Editing a minibinder against a Rhodothermus copper(I)-binding protein

The site on this copper(I)-binding protein from Rhodothermus mixes leucines and valines with acidic residues and arginines, spread over strands and loops. A binder has to cover the nonpolar surface while leaving the nearby charges and backbone groups with either a partner or access to water.

Target sequence: MRYWATVLLGLLLLVGCGQQQREQPAATAEPPLPEGRLAVEEPVVYATAAGDSAVVSLRIANGTAEGDTLVGAEALAVAREVVMRELVGDTVQTAREVTAVVIPARSRVAIQLVLRDLQQAIEPGQMVLVDLRLARQGRLRVRVPVREAPMAAE

Starting binder, 64 residues: QPDYLVDDDEFDELEELFLKLYREYKATGDGNFRSYVYKYNDEDAQLLMYHYNYYKRYYPDYFQ

The two are predicted to dock like this:
């Protein structure tokens, strides 16, 4: 027991500082942050009729050393107004309208955007253009895929 | 990971196309601009309508 533990530790010191780190950190399923840039992850919106509101869900991954702030969003092809929301609470989620979303350095932030009063229906297989305004990065223009609504029970 | 961002060159090219199509649409006087652009594929139509509505909101004098 003691003899084998010493051998394993010795191998890690000689060859495997990188291998031990690679095996253990790489075995966790979290994808790495995008080095030195912002990226949009998992954007989605569900099929929604004209006149209704649709909710875009996405994450912003900030792989930079500096924080940023989402200060607005527009989806002018389909909606007159876009409202930013954050989810508040641990057990009972409450959506709160906000005018800014802070995106800390080296973090991921989940964001909801309410496309109010759609001027046309959005259907599965389409894309919705969303223009995100960031205080530091400037504009990120996102293709948001439209998916069939989940739980399309009768 | 898929890249969901619209390329800046693509966005600017569709603005130029919007301006060209709006001049042609205005000269014909038929229907509304939305009906005119939906003969394009869905993504291009989205970008054209985005630029149209952007100009209506921020540069309304262009349409006079």
């Amino acid at each position: 027991m003691r003899y084998w533990a010493t051998v394993l530790l010795g191998l890690l010191l000689l060859v495997g500082c990188g291998q031990q780190q690679r095996e253990q950190p790489a075995a966790t399923a979290e994808p790495p942050l995008p080095e030195g840039r912002l990226a949009v992850e998992e954007p989605v919106v569900y099929a929604t009729a004209a006149g209704d509101s649709a909710v875009v869900s996405l994450r912003i991954a900030n792989g930079t050393a500096e924080g940023d702030t989402l200060v607005g969003a527009e989806a002018l092809a389909v909606a007159r107004e876009v409202v930013m929301r954050e989810l508040v609470g641990d057990t009972v989620q409450t959506a709160r309208e906000v005018t800014a979303v802070v995106i800390p350095a080296r973090s991921r932030v989940a964001i909801q955007l309410v496309l109010r009063d759609l001027q046309q229906a959005i259907e599965p297989g389409q894309m919705v253009l969303v223009d995100l305004r960031l205080a530091r990065q400037g504009r990120l223009r996102v293709r948001v895929p439209v998916r069939e609504a989940p739980m399309a029970a009768e | 990971q898929p890249d969901y961002l619209v390329d800046d060159d693509e966005f600017d090219e569709l603005e130029e196309l919007f301006l060209k199509l709006y001049r042609e649409y205005k000269a014909t006087g038929d229907g509304n601009f939305r009906s005119y652009v939906y003969k394009y594929n869905d993504e291009d139509a989205q970008l054209l309508m985005y630029h149209y509505n952007y100009y209506k909101r921020y540069y309304p004098d262009y349409f006079q």

All structures and outcomes here are computed, so any effect on binding, however believable, is a prediction and not a measurement. Each candidate is made from and compared with the parent, the best design so far. Edits are always in the binder.

The first candidate is E10A/L47E/Y58Q. In the parent, E10 in helix 1 forms a salt bridge with target R143, while in helix 3 L47 rests on target L129 and Y58 hydrogen-bonds to target E74. The candidate ranks worse. A10 and Q58 make no lasting contact, E47 only grazes the target, and binder E43 also loses its salt bridge with target R143. These losses may add up.

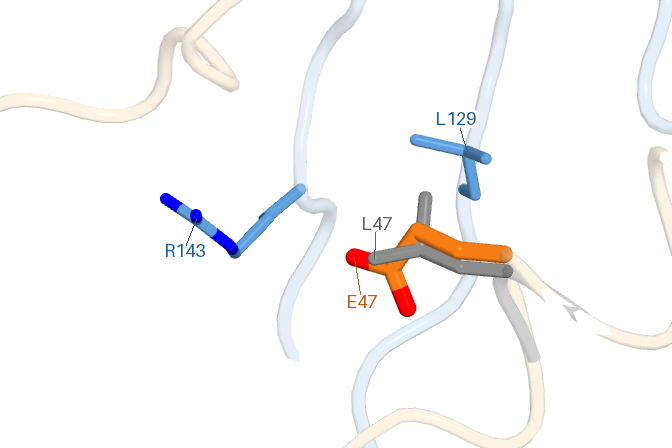
L47E beside target L129 and R143, with the old side chain gray, the new one orange and target residues blue. Dashes in these pictures mark polar contacts in a single prediction; a bond that most other predictions lack is treated as absent in the text.

V6Q/Y50W/Y58H again changes Y58, along with loop residue V6, which pairs its backbone with target R141, and Y50 in helix 3, which covers target L76 and L129 and hydrogen-bonds to target E74 and D131. The ranking is about the same. Q6 keeps the pairing and adds a hydrogen bond to target R143, W50 keeps only the packing, and H58 loses contact. The tyrosine hydrogen bonds appear dispensable in this combination.

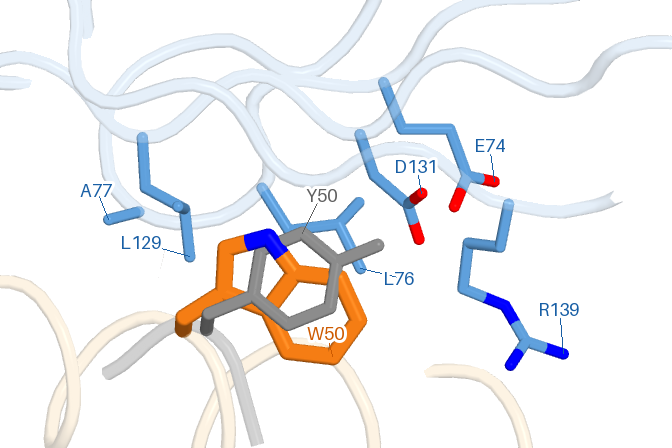
Y50W among target E74, L76, L129 and D131.

In F11K/Y50H/N53W, Y50 changes together with F11, which lies against target R141 from helix 1, and N53, which hydrogen-bonds to the backbone of target L76. This ranks far worse. K11 hardly reaches the target, H50 bonds to target D131 but not E74, and W53 retains only packing. Lysine beside arginine may be unfavorable, though no edit is isolated.

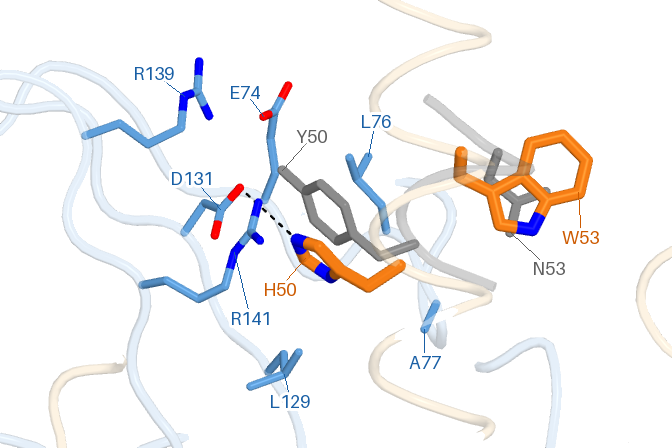
Y50H and N53W near target E74, L76, L129 and D131.

Next comes D42Y/Q46F/Y50Q, all in helix 3. Besides Y50, it replaces D42, which brushes target Q126, and Q46, which touches target A77 and V128 and bonds to the backbone of target M127. It ranks far worse. Y42 has no stable partner, F46 spreads toward target Q120, and Q50 turns to the backbone of target M127 and L129. The new contacts apparently cannot replace the old arrangement.

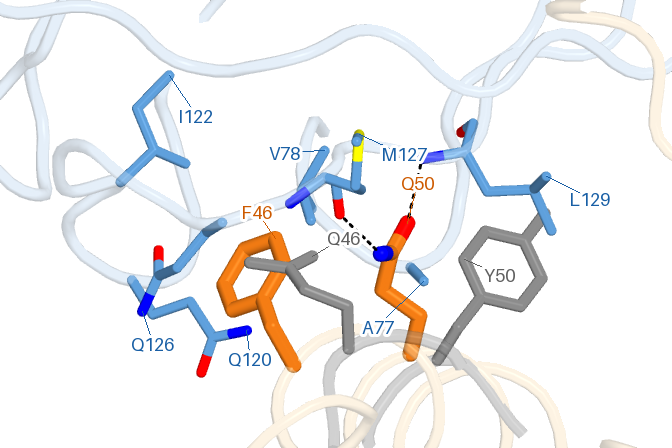
Q46F and Y50Q near target A77, Q120, M127 and L129, with the old binder laid onto the new pose.

V6Y/F11D/Y38Q replaces V6 and F11, both against target R141, and Y38 in helix 2, which hydrogen-bonds to target Q120. The result is a far worse ranking. Y6 preserves the backbone pairing and Q38 loses contact. D11 forms a salt bridge with target R141 as binder D8 loses its own, so the ring may be given up for no net gain in charge pairing.

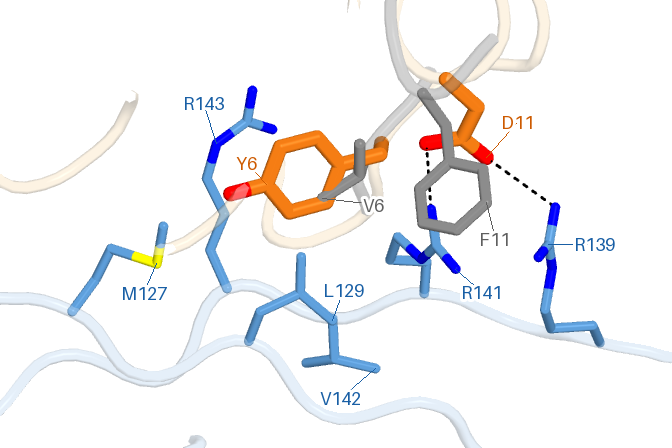
V6Y and F11D beside target L129, R141 and R143.

Y4I edits a loop residue that rests on target P43 and pairs its backbone with target R143. The ranking hardly moves, and the parent stays. I4 keeps these contacts and also reaches target V40, suggesting that a ring is unnecessary here.

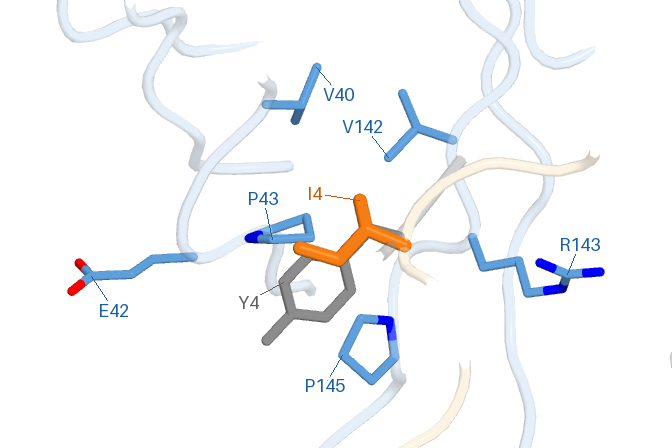
Y4I near target V40, P43 and R143.

F11Q replaces the ring lying on target R141 with an amide. It ranks far worse. The binder can no longer be placed reliably on the target, which suggests that the phenylalanine helps seat it.

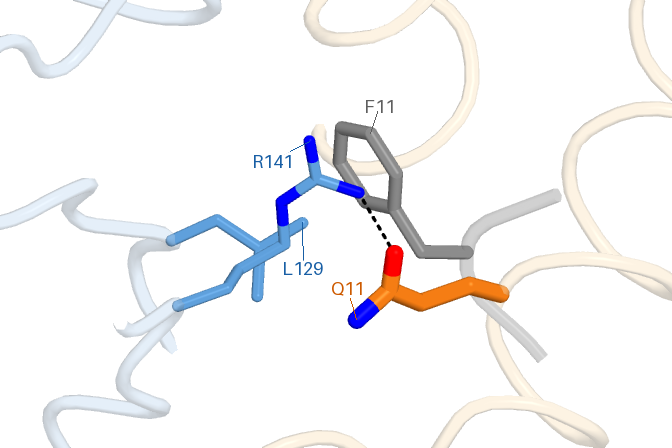
F11Q with target L129 and R141.

L19I changes a helix 1 residue with no regular target contact. Candidate and parent rank about level. I19 also stays off the interface, which probably explains the indifference.

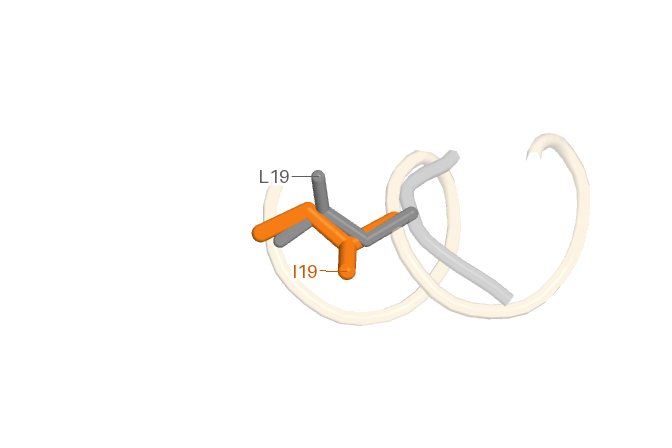
L19I, with no target residue near enough to draw.

D8P/R57A/Y58H edits D8, salt-bridged to target R141, and R57 and Y58, which both engage target E74. R57 also bonds to the backbone of target R80. The candidate ranks worse. None of the replacements holds a contact, so the lost polar pairing is a likely cause, although proline could also disturb helix 1.

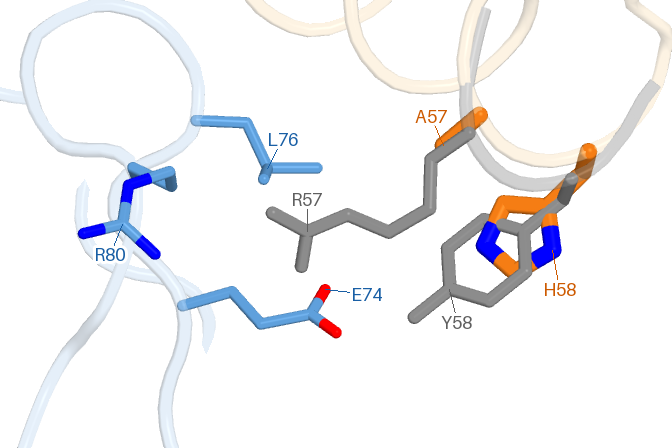
R57A and Y58H near target E74, L76 and R80.

D3S removes a charge from a loop position that has no lasting target partner. The ranking is essentially unchanged, consistent with S3 finding no partner either.

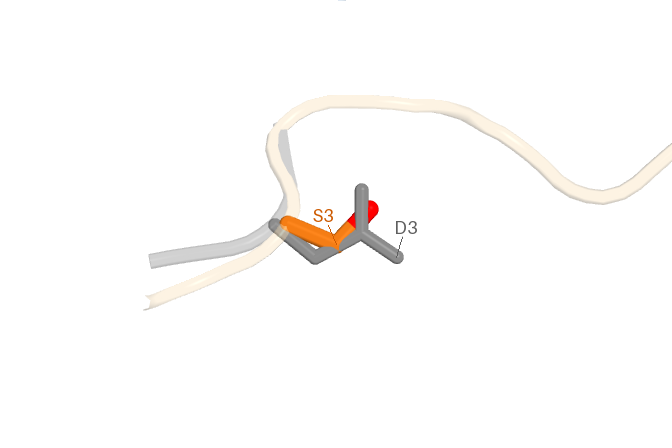
D3S, with no target residue within drawing range.

Y4L/L5F/F11R changes the residues resting on target P43, L140 and R141, respectively. It ranks far worse, and no dependable pose emerges. Losing F11 could suffice, given F11Q, so the loop edits cannot be judged.

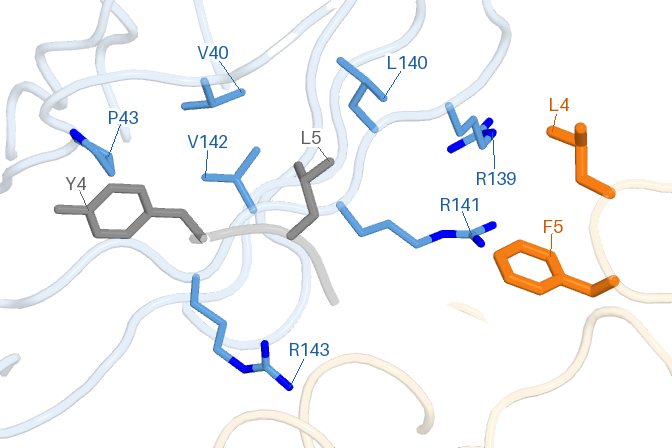
Y4L and L5F near target P43, L140 and R143, with the variant laid onto the parent's pose.

Y4F/N53I/R57Y alters Y4 on target P43, along with N53 and R57, which bond to the target backbone at L76 and R80. This candidate ranks far worse. F4 keeps the old contacts, I53 only packs, and Y57 disengages, giving up the salt bridge to target E74 too. The helix 3 edits seem the likelier cause.

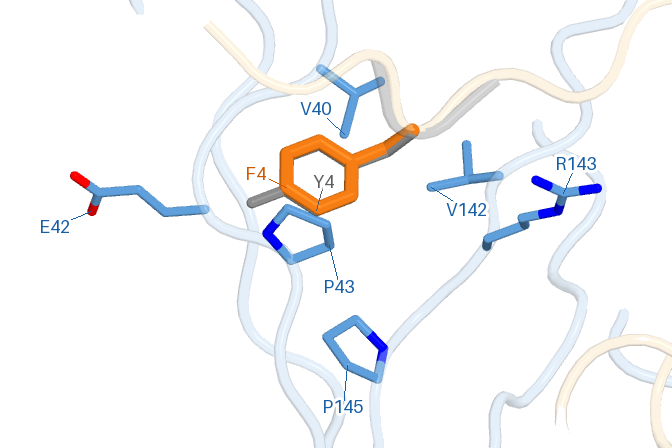
Y4F beside target V40, P43 and R143.

L47I moves the branch point of a side chain resting on target L129. It ranks better and becomes the parent. I47 only skims that leucine, but binder F11 now packs against it, and binder Y50 settles against target E74. The benefit may be indirect, with neighbors fitting more closely.

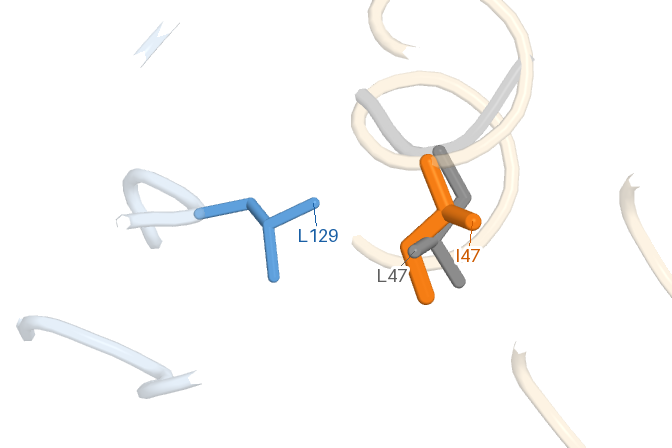
L47I next to target L129.

V6E puts an acid at the loop position that pairs with target R141 and lies against target R143. Against the new parent, it ranks far worse. The binder shifts, E6 holds no contact, and binder Y4 and L5 lose their backbone bonds to target R143. Even between arginines, maintaining the loop's fit seems to matter more than offering an opposite charge.

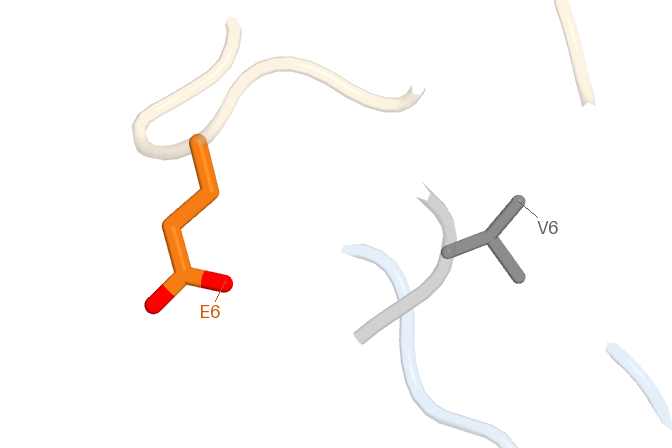
V6E, with the old binder laid onto the new pose and no target residue close enough to draw.

D3P/Y4L/F11I edits D3, now grazing target R143, Y4 on target P43, and F11 on target L129 and R141. The ranking is far worse. P3 gains a backbone bond to target R143 and L4 keeps the old contacts, but I11 misses target L129 and binder Y50 leaves target E74. Nonpolar character alone may not be enough at position 11, though the other edits could contribute.

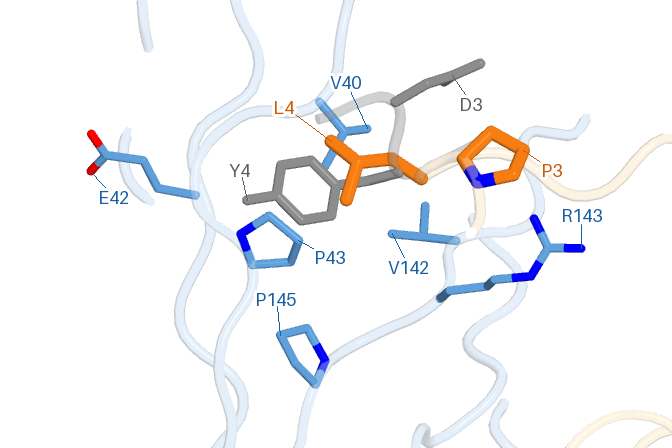
Y4L and D3P near target V40, P43 and R143.

L5Q/Q46I/Y50N replaces L5, on target V40 and L140, and Q46 and Y50, which lie across the patch around target L76, A77 and L129. It ranks worse. The hydrogen bonds to the target from all these positions disappear, and N50 touches only target L129. Thinner packing and lost polar contacts probably both count.

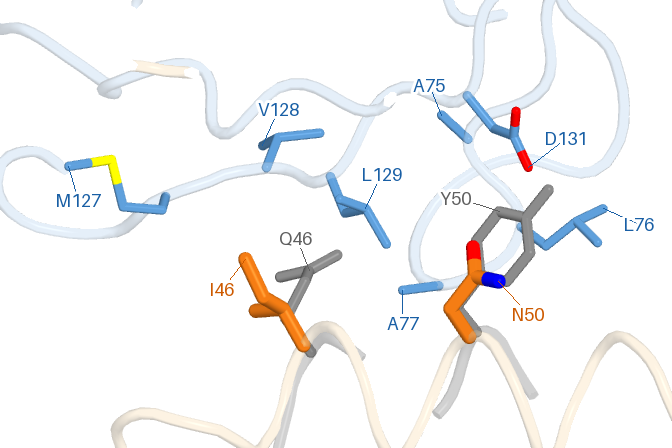
Y50N and Q46I among target L76, A77, M127, L129 and D131.

Y4I/R23K/Y38Q changes Y4 on target P43, plus R23 in helix 1 and Y38 in helix 2, neither in regular contact with the target in this parent. The candidate ranks better, and all three edits carry forward. I4 adds target V40, binder L5 reaches target V142, and binder R34 bonds to the backbone of target A77. Closer loop packing may help, but Y4I alone is neutral in the starting design, so no single edit earns the credit.

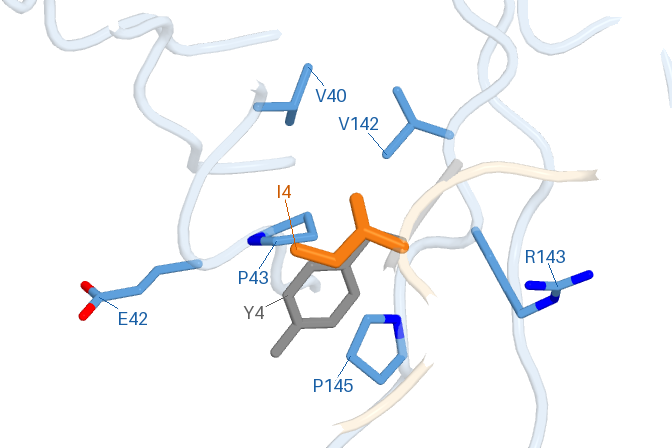
Y4I with target V40, P43, V142 and R143.

F11Q returns on this parent, where the ring covers target L129 and R141. It ranks far worse. Q11 hydrogen-bonds to target R141, but the pose moves and binder I4 loses its packing and backbone pairing. The ring seems to help keep the neighboring loop in register.

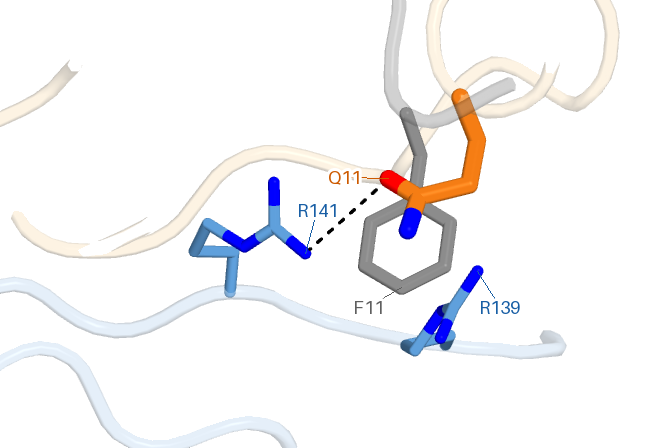
F11Q near target R139 and R141, with the old binder laid onto the new pose.

V6Q, now alone, replaces the valine that touches target L129 and R143 and pairs with target R141. The candidate ranks far worse. The binder shifts, Q6 loses contact, and binder I4 comes unpaired from target R143. The same edit is tolerated within V6Q/Y50W/Y58H, so its effect appears to depend on the surrounding sequence in a way the contacts do not explain.

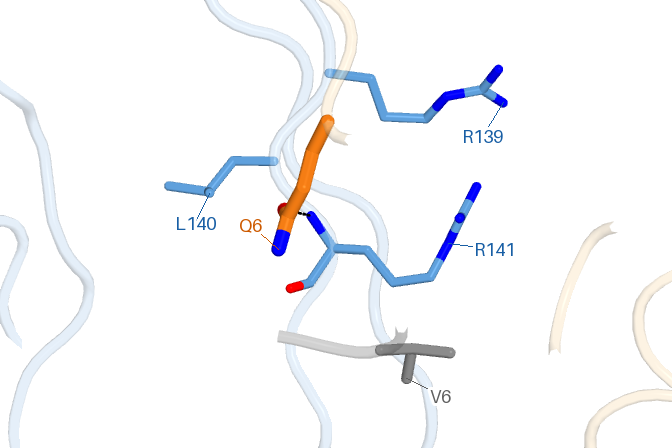
V6Q near target R139, L140 and R141, with the old binder laid onto the new pose.

The best design overall carries Y4I/R23K/Y38Q/L47I. It ranks better than the start, and its interface is predicted with confidence.

Final sequence: QPDILVDDDEFDELEELFLKLYKEYKATGDGNFRSYVQKYNDEDAQILMYHYNYYKRYYPDYFQ

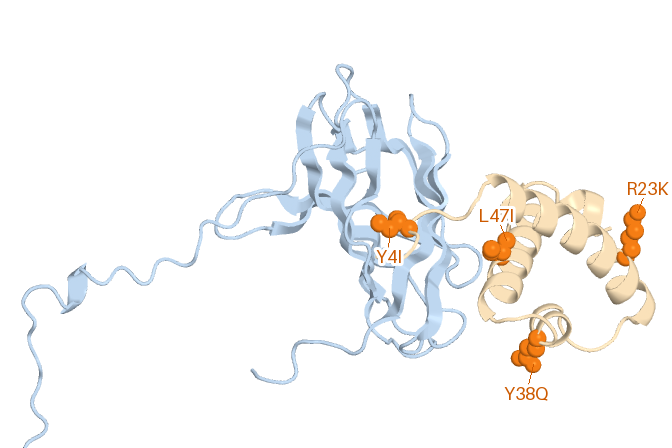
The final complex, with the target pale blue, the binder pale orange and the side chains of Y4I/R23K/Y38Q/L47I as orange spheres.

The predictions favor a binder whose loop pairs backbone to backbone with target R141 and R143, laying nonpolar side chains from positions 4 to 6 over target V40, P43, L129, L140 and V142. Position 4 accepts tyrosine or isoleucine, and valine is the safest choice at 6. Phenylalanine at 11, against target L129 and R141, is the clearest preference, since every candidate that replaces it ranks far worse.

Along helix 3, the predictions favor isoleucine over leucine at 47. On the weaker evidence of combined edits, they also favor a large aromatic at 50 over target L76 and L129, and polar side chains at 46, 53 and 57 that can hydrogen-bond to the target backbone. They argue against stripping out those polar groups, and against trading V6 or F11 for a charged or polar residue simply because target arginines are nearby.